# Side-chain swaps in a minibinder against a PTS EIIB domain

The target was a PTS EIIB type-4 domain-containing protein from Coriobacteriaceae, possibly represented by a single domain.

Target sequence: MVELLRVDDRLLHGQVAYAWSKSLPINLIVIANDEVSQDKTAKATFALAKPAGMNLVISTIKKTIAFLGSEKARNYRALVLVNNLDDAAAIARSTEGISAINVGGMRECDGSKRYLPAVCLTPHDTEVIAALSHEGYEVYAQQVPSDTKTNLAGLLG

Starting binder sequence: SAEDIRELIEDQDELFRELERYFLRAIREGGNGRHTREEAASMLREAREQHERFIEILREELERLEQ

Predicted starting complex, target first:
């Protein structure tokens, strides 16, 4: 089952891996990204950042959805990482048991506005968040477990 | 699908082989800037055990899907 579906534009980095693996009963990390799945250098970097004692899957969005829908996936407690809200939406809509989407780090890019210290969103991002909220998903900002959650649909609305 | 799971198995095998090559090199060279020889050996043993268990689970799912 999916313990956390998280959007982070850096995907997996040491503080994220360490903090969340300590606070949640996670035994599997899934990096779901079509570009990274084809990039051997990026995959090696993420493999070395993995916390001890858990598995790492680096795969496309499609293969991730196939795995998460499998009976064997239910035996895992997964942290699923994507680097954009569109991919988070695709996974959430295609996977039973996901009701919330964590937004970690979203750095400034062309056309984005800063809504929180770690969260910059484009107009498209705000549309995706609104749609997910209307579908019943909680979309919240929380960089590390010690931060308070901030509901993004409420903040934007 | 069964094909998506089969491809995932292949991807995981490739990832493990890359990790294995990295750690074996560190062991042969007596360590490197990130890991001592002993750390690299311990991490390789853990990585192999985790990989073998995960692949077994994926193969069982593949068998289920192909029934």
């Amino acid at each position: 089952m999916v313990e956390l579906l998280r959007v982070d534009d850096r995907l997996l980095h040491g503080q994220v891996a360490y903090a969340w693996s300590k606070s949640l009963p996670i035994n599997l990390i899934v990096i779901a990204n079509d570009e990274v799945s084809q990039d051997k250098t990026a995959k090696a970097t993420f493999a070395l950042a993995k916390p001890a004692g858990m598995n790492l899957v680096i795969s496309t969005i499609k293969k991730t959805i196939a795995f998460l829908g499998s009976e064997k996936a239910r035996n895992y407690r997964a942290l699923v990482l994507v680097n954009n809200l569109d991919d988070a939406a695709a996974i959430a809509r295609s996977t039973e048991g996901i009701s919330a989407i964590n937004v970690g780090g979203m750095r400034e890019c062309d056309g984005s506005k800063r809504y929180l210290p770690a969260v910059c969103l484009t107009p498209h991002d705000t549309e995706v968040i609104a749609a997910l909220s209307h579908e019943g998903y909680e979309v919240y900002a929380q960089q590390v477990p010690s931060d308070t959650k901030t509901n993004l649909a409420g903040l934007l609305g | 699908s069964a094909e998506d799971i089969r491809e995932l198995i292949e991807d995981q095998d490739e990832l493990f082989r890359e990790l294995e090559r990295y750690f074996l090199r560190a062991i042969r060279e007596g360590g490197n800037g990130r890991h001592t020889r002993e750390e690299a050996a311990s991490m390789l043993r853990e990585a192999r055990e985790q990989h073998e268990r995960f692949i077994e689970i994926l193969r069982e799912e593949l068998e289920r899907l192909e029934q």

No affinity was measured; all structures and binding outcomes here are predictions.

## Trial 1: p.Ala47Glu

Binder Ala47, in helix 2, had no steady contact with the target. In a word, the prediction for p.Ala47Glu was "worse". The variant could not be placed reliably, so no contacts explained the decline, and the starting design remained the baseline.

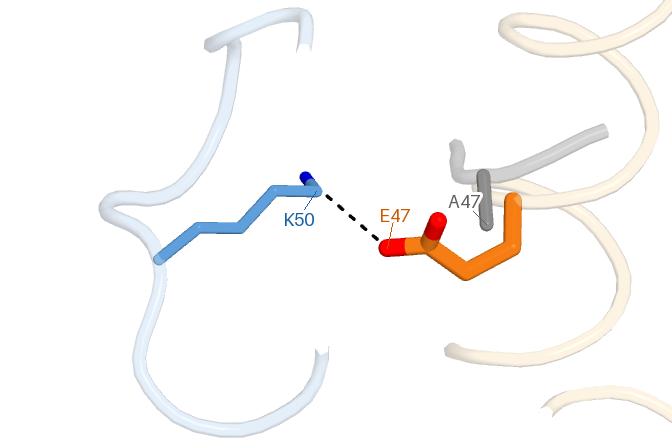
The p.Ala47Glu site with target Lys50; close-ups show old side chains in gray, new ones in orange and target residues in blue. Throughout, dashed lines are the polar contacts of just the one model drawn; a bond that most other predictions lack is treated as absent in the text.

## Trial 2: p.Ile5Met, p.Leu8Trp, p.Leu19Met, p.Glu46Ile

Along binder helix 1, Ile5, Leu8 and Leu19 rested against target Ala66, Phe67 and Ala47, respectively. In helix 2, Glu46 hydrogen-bonded to the target's Gly53 backbone. Introducing these swaps sharply lowered predicted binding. No dependable pose emerged. Tryptophan may have crowded the interface, and isoleucine has no hydrogen-bonding side chain, but neither change was isolated.

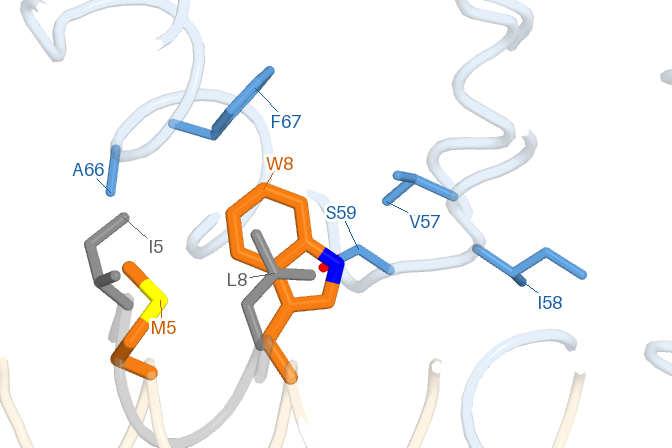
The p.Leu8Trp and p.Ile5Met swaps with target Val57, Ala66 and Phe67.

## Trial 3: p.Glu14Gly, p.Glu18Tyr, p.Glu61Lys, p.Arg64Tyr

Binder Glu14 formed a salt bridge with target Lys40, which Glu18 also touched. In helix 2, Glu61 met target Ser70 and Arg64 paired with target Glu71. Following these swaps, the modelled complex was much less stable. Its geometry was uncertain. Removing acids beside a lysine and putting flexible glycine in a helix were both plausible costs.

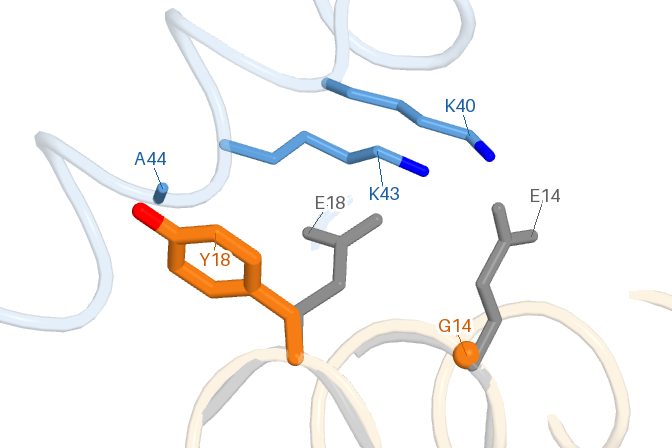
The p.Glu18Tyr and p.Glu14Gly swaps, overlaid on the earlier pose, with target Lys40, Lys43 and Ala44.

## Trial 4: p.Gln50Ala

Binder Gln50, in helix 2, only grazed target Gly53, Met54 and Asn55. The computed verdict on p.Gln50Ala was "far worse". The variant had no well-defined placement. This lone swap suggested that even a lightly touching side chain could fill space that alanine left empty.

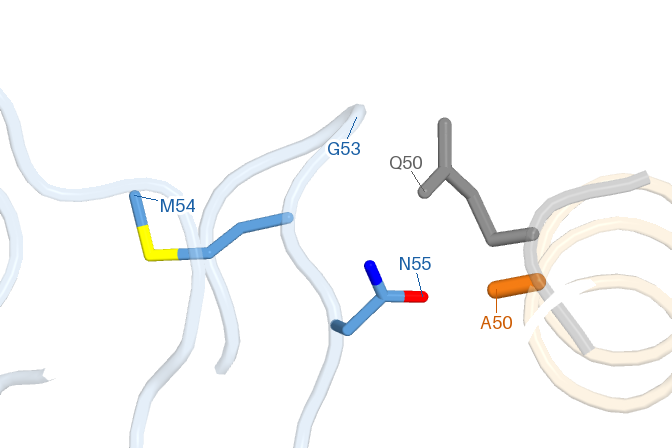
The p.Gln50Ala swap with target Gly53, Met54 and Asn55.

## Trial 5: p.Gln12Ile, p.Glu46Gln, p.Glu61Gln, p.Arg64His

Binder Gln12, in helix 1, hydrogen-bonded to the backbone of target Leu56 and lay against Val57, both in a strand. Binder Glu46, Glu61 and Arg64 engaged target Gly53, Ser70 and Glu71. Introducing this set greatly reduced predicted binding. The pose was unresolved. Isoleucine could not replace the glutamine's hydrogen bond, although the other swaps may also have contributed.

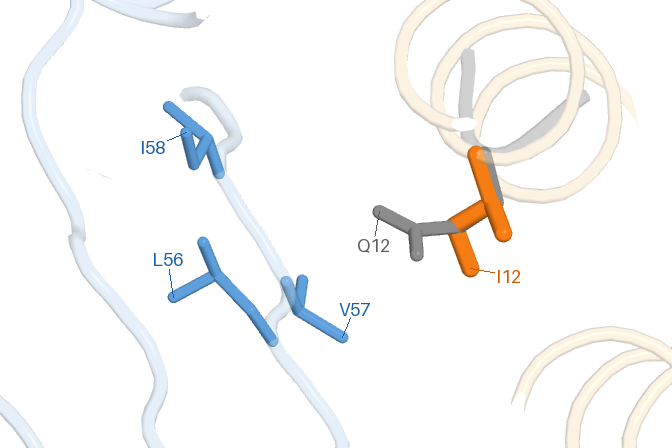
The p.Gln12Ile swap, overlaid on the earlier pose, with target Leu56, Val57 and Ile58.

## Trial 6: p.Gln12Tyr, p.Arg25Lys, p.Gln50Ser, p.Arg64Glu

Binder Gln12 and Gln50 lay by the target's Gly53–Val57 stretch, and Arg64 paired with target Glu71. Arg25, in binder helix 1, had no lasting target contact. After these swaps, predicted stability of the complex fell steeply. No trustworthy arrangement was found. Serine shortened position 50, as alanine had, and Glu64 may have repelled the target's glutamate.

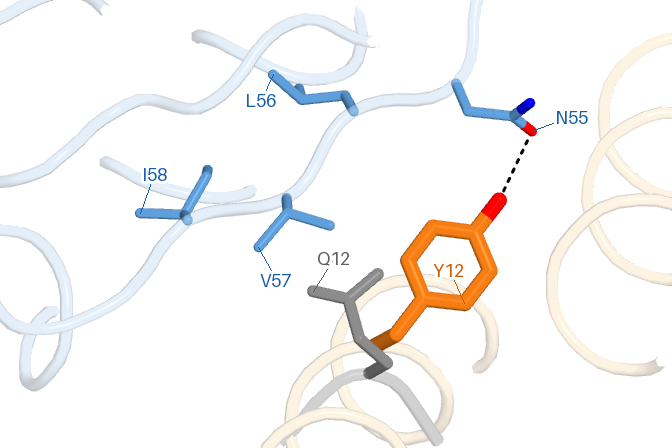
The p.Gln12Tyr swap with target Asn55 through Ile58.

## Trial 7: p.Gln12Asn, p.Leu15Met, p.Gln50Arg, p.Glu61Leu

Binder Leu15, in helix 1, leaned on target Lys43 and Ile58, while binder Gln12, Gln50 and Glu61 touched target Leu56, Asn55 and Ser70. In short, the prediction was "much worse". The binder's placement was doubtful. Asparagine kept an amide but may have been too short to reach the strand, one of several possible causes.

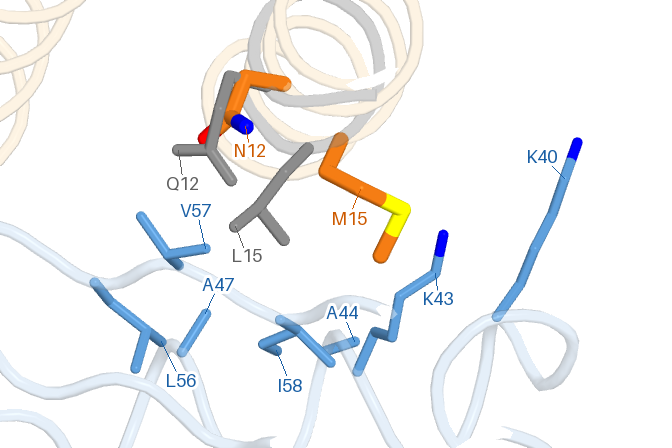
The p.Leu15Met and p.Gln12Asn swaps, overlaid on the earlier pose, with target Lys43, Leu56 and Ile58.

## Trial 8: p.Asp4Ala, p.Gln12Leu, p.Glu18Arg, p.Glu61Asp

Binder Asp4, early in helix 1, formed a salt bridge with target Lys62 and touched Ala66. Binder Gln12, Glu18 and Glu61 met target Leu56, Lys40 and Ser70. Introducing these swaps cut predicted binding severely. No convincing pose remained. Losing one acid and turning another into a base probably suited this lysine-rich surface poorly, and Gln12 was again missing.

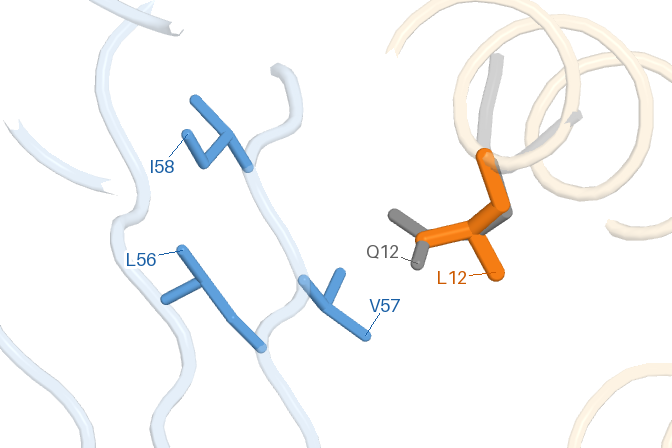
The p.Gln12Leu swap, overlaid on the earlier pose, with target Leu56, Val57 and Ile58.

## Trial 9: p.Ile5Met, p.Tyr22Pro, p.Phe54Tyr, p.Glu61Leu

Binder Phe54, in helix 2, nestled among target Leu28, Val57, Phe67 and Tyr76. Binder Ile5, Tyr22 and Glu61 touched target Ala66, Leu48 and Ser70. Following the swaps, the computed complex was far less stable. Its contacts could not be assigned. Proline may have disrupted helix 1, or the added hydroxyl may have fitted badly in a hydrophobic patch.

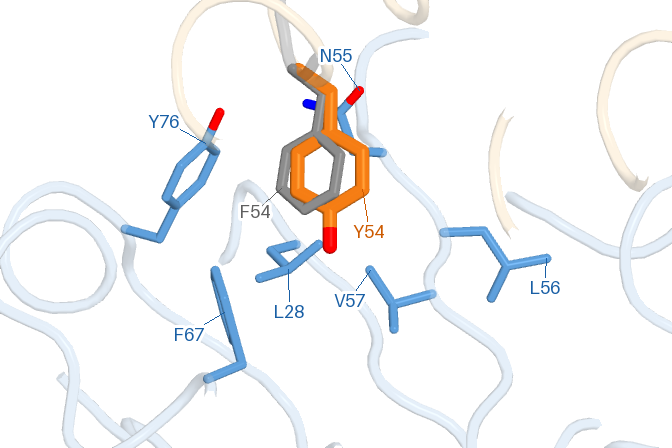
The p.Phe54Tyr swap, overlaid on the earlier pose, with target Leu28, Val57, Phe67 and Tyr76.

## Trial 10: p.Gln12Phe, p.Glu18Leu, p.Tyr22Glu, p.Arg34Leu

Binder Tyr22 and the loop residue Arg34 both lay against target Leu48. Binder Gln12 bonded to the target strand, and Glu18 touched target Lys40. Summed up, the predicted result was "far worse". The model offered no firm pose. Hydrophobic groups had replaced polar ones while a charge replaced the ring beside a leucine, so several mismatches were possible.

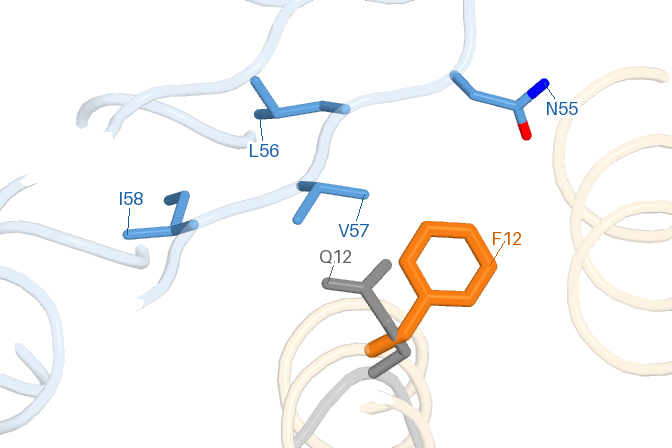
The p.Gln12Phe swap with target Asn55 through Ile58.

## Trial 11: p.Arg64Tyr

Binder Arg64, near the end of helix 2, formed a salt bridge with target Glu71. Introducing p.Arg64Tyr left predicted binding about the same, and the swap was not retained. Tyrosine only brushed that glutamate, but binder Glu61 gained hydrogen bonds to the backbone of target Glu71 and Lys72, and binder Leu19 reached target Leu48. The salt bridge appeared dispensable, perhaps because these contacts compensated.

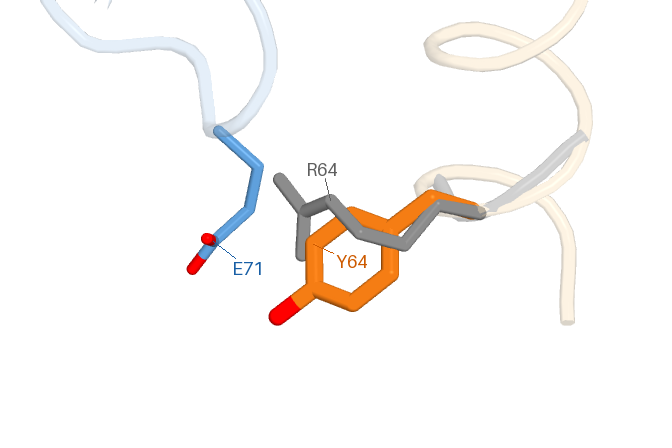
The p.Arg64Tyr swap with target Glu71.

## Trial 12: p.Tyr22Met, p.Glu46Leu, p.Phe54Val, p.Glu61Tyr

Binder Phe54 occupied the hydrophobic patch around target Phe67, while binder Tyr22, Glu46 and Glu61 contacted target Leu48, Gly53 and Ser70. With these swaps, the modelled complex lost much of its stability. No binding mode stood out. Valine may have underfilled the patch and, being β-branched, favors helices less, but its effect was not separable.

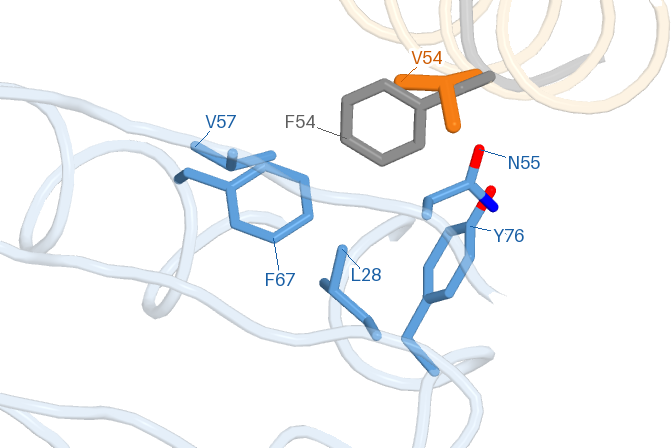
The p.Phe54Val swap, overlaid on the earlier pose, with target Leu28, Val57, Phe67 and Tyr76.

## Trial 13: p.Ile5Ser, p.Leu19Val, p.Arg34Leu, p.Ile57Trp

Binder Ile57, in helix 2, sat against target Lys72 and Tyr76. Binder Ile5, Leu19 and Arg34 touched target Ala66, Ala47 and Leu48. The computed verdict was "much worse". The variant's position was indeterminate. Smaller side chains in helix 1 may have loosened the fit, or tryptophan may have been too bulky.

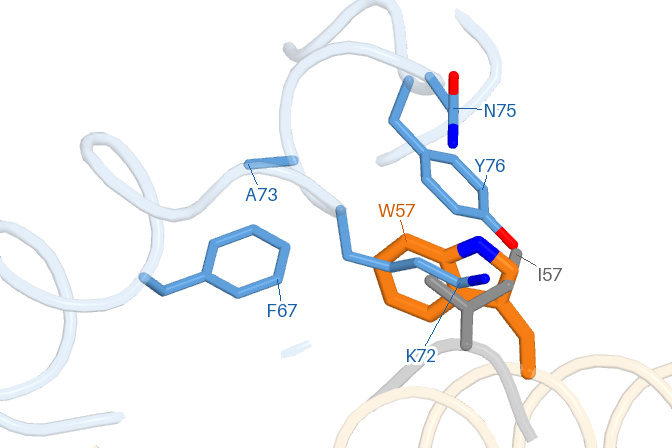
The p.Ile57Trp swap with target Phe67, Lys72, Ala73 and Tyr76.

## Trial 14: p.Leu15Phe

Binder Leu15 contacted target Lys43, in a helix, and Ile58, in a strand. Introducing p.Leu15Phe greatly raised predicted binding, and the variant became the baseline. Phenylalanine kept those partners and reached target Ala47. Binder Gln50 also settled against target Met54 and Asn55, with a backbone hydrogen bond to the latter. The broader ring probably filled the space between helix and strand better, seating the whole binder more closely.

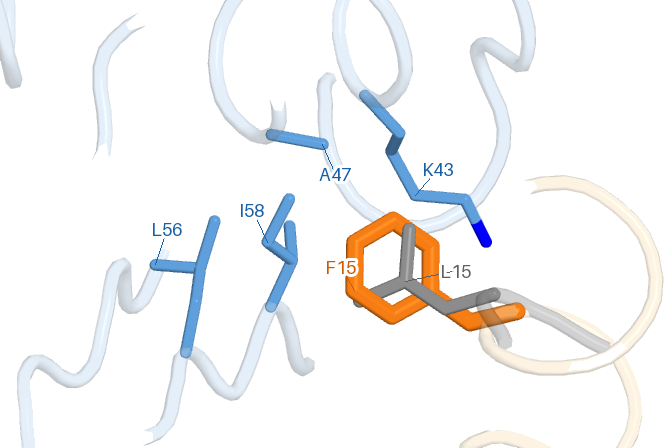
The p.Leu15Phe swap with target Lys43, Ala47, Leu56 and Ile58.

## Trial 15: p.Ala47Glu

In the Phe15 baseline, binder Ala47 still lacked a steady target partner. Following p.Ala47Glu, the predicted complex was far less stable, and the swap was discarded. Glutamate formed a salt bridge with target Lys50, but binder Gln50 lost its backbone bond to target Asn55, and binder Glu61 lost contact with target Lys72. The new ion pair may have come at the expense of the surrounding fit.

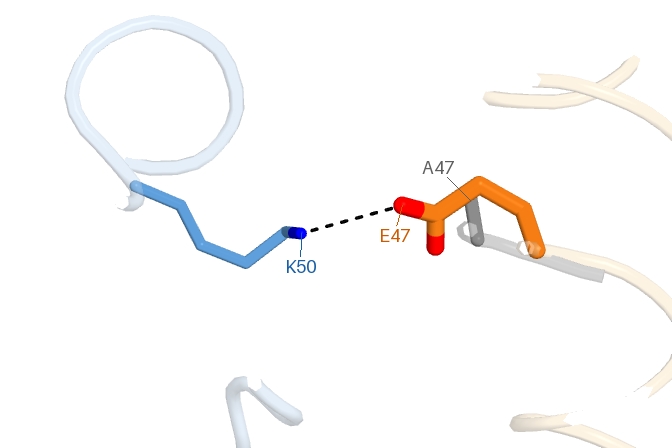
The p.Ala47Glu swap with target Lys50.

## Trial 16: p.Arg45Ala, p.Ala47Glu, p.Gln50Leu, p.Phe54Leu

These swaps all fell in binder helix 2, where Arg45 and Ala47 had no steady target contacts. Gln50 adjoined target Met54 and Asn55, and Phe54 touched target Val57, Phe67 and Tyr76. In a word, the prediction was "better", and the whole set joined Phe15 in the baseline.

Binder Ala45 remained unengaged, and Glu47 paired with target Lys50. Leu50 covered target Gly53, Met54 and Asn55 and kept the backbone bond, while Leu54 met target Asn55, Phe67 and Tyr76. Binder Phe15 reached target Leu56 and binder Ile57 reached target Ala73, while binder Glu60 traded its salt bridge with target Lys72 for simple packing. The leucines may have reshaped the surface to accommodate Glu47, which had been unfavorable alone, but no single swap could be credited.

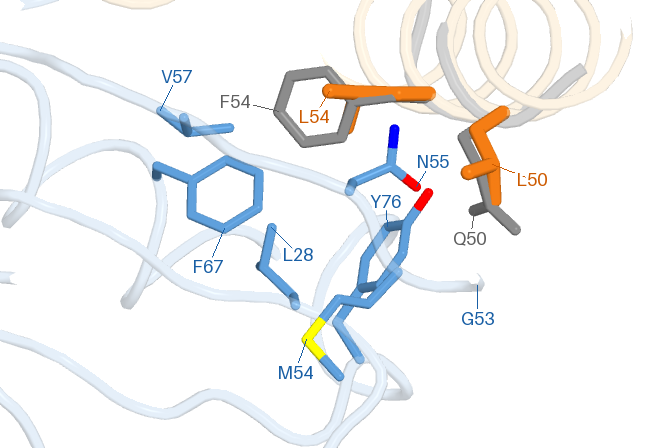
The p.Phe54Leu and p.Gln50Leu swaps with target Gly53, Met54, Asn55, Phe67 and Tyr76.

## Trial 17: p.Glu18Asp

Binder Glu18, in helix 1, now formed a salt bridge with target Lys40. Introducing p.Glu18Asp lowered predicted binding sharply, so glutamate stayed. Aspartate kept the bridge, binder Leu19 and Phe23 gained contacts, and binder Glu60 recovered its ion pair. However, binder Phe15, Leu50 and Leu54 lost target Leu56, Met54 and Phe67, respectively. The shorter acid may have drawn the binder away from its central hydrophobic contacts.

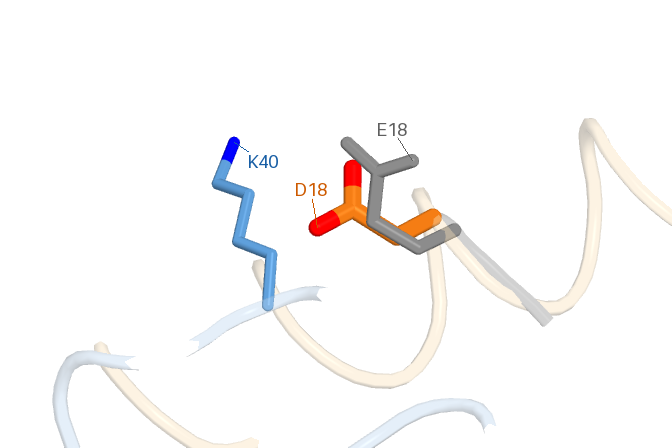
The p.Glu18Asp swap with target Lys40.

## Trial 18: p.Arg34Glu

Binder Arg34, in the loop between the helices, rested on target Leu48. Following p.Arg34Glu, the computed complex was much less stable, and the swap was dropped. Glutamate found no steady partner, binder Gln12 lost contact with target Val57, and binder Phe15 lost target Leu56. Arginine's long side chain may have helped hold helix 1 in position.

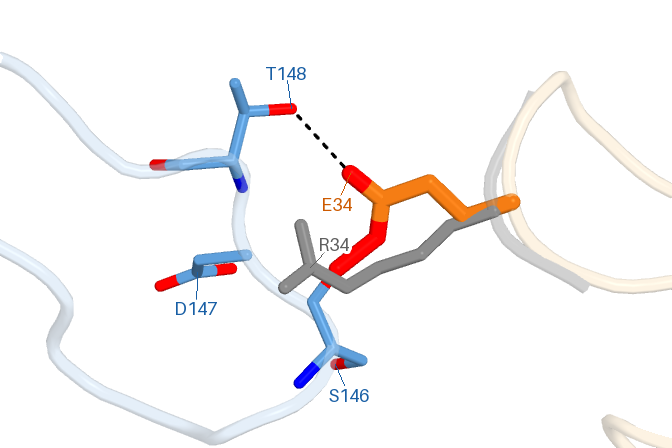
The p.Arg34Glu swap, with the old binder overlaid on the new pose, and target Ser146, Asp147 and Thr148.

## The final design and the target's preferences

The best design came from trial 16 and carried p.Leu15Phe, p.Arg45Ala, p.Ala47Glu, p.Gln50Leu and p.Phe54Leu. Its interface was modelled with confidence, and its predicted binding far exceeded that of the starting design.

Final binder sequence: SAEDIRELIEDQDEFFRELERYFLRAIREGGNGRHTREEAASMLAEERELHERLIEILREELERLEQ

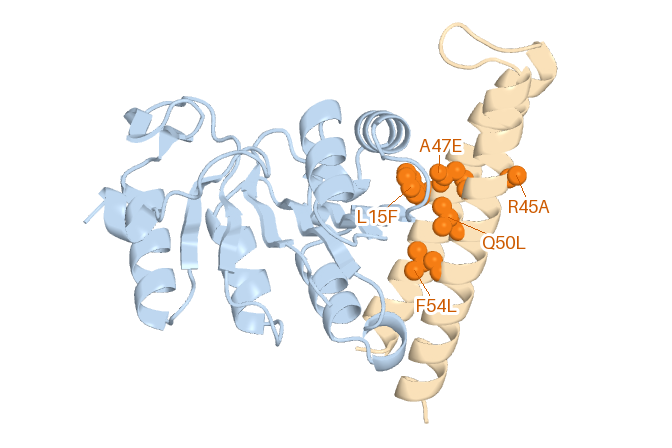
The whole final complex, with the target in pale blue, the binder in pale orange and side chains that differ from the start as orange spheres.

The predictions favored a hydrophobic center, most clearly an aromatic ring at binder position 15 against target Lys43, Ala47, Leu56 and Ile58. Binder Leu8, Leu54 and Leu58 covered target Phe67, with Ile57 beside target Tyr76. Position 50 appeared to need a side chain of glutamine's or leucine's size. Binder Gln12 and Glu46 supplied hydrogen bonds to the target backbone, although neither was swapped alone.

Around this center, the models favored acids facing target lysines: binder Asp4 at Lys62, Glu7 and Asp11 at Lys63, and Glu14 and Glu18 at Lys40. Binder Arg34 was worth keeping against target Leu48, whereas position 64 tolerated tyrosine in the starting design.

The predictions argued against trimming position 50 to alanine, shortening Glu18, reversing the charge at position 34, or adding Glu47 without its accompanying swaps. A salt bridge gained or preserved did not appear to make up for a poorer fit along the target's Met54–Ile58 stretch.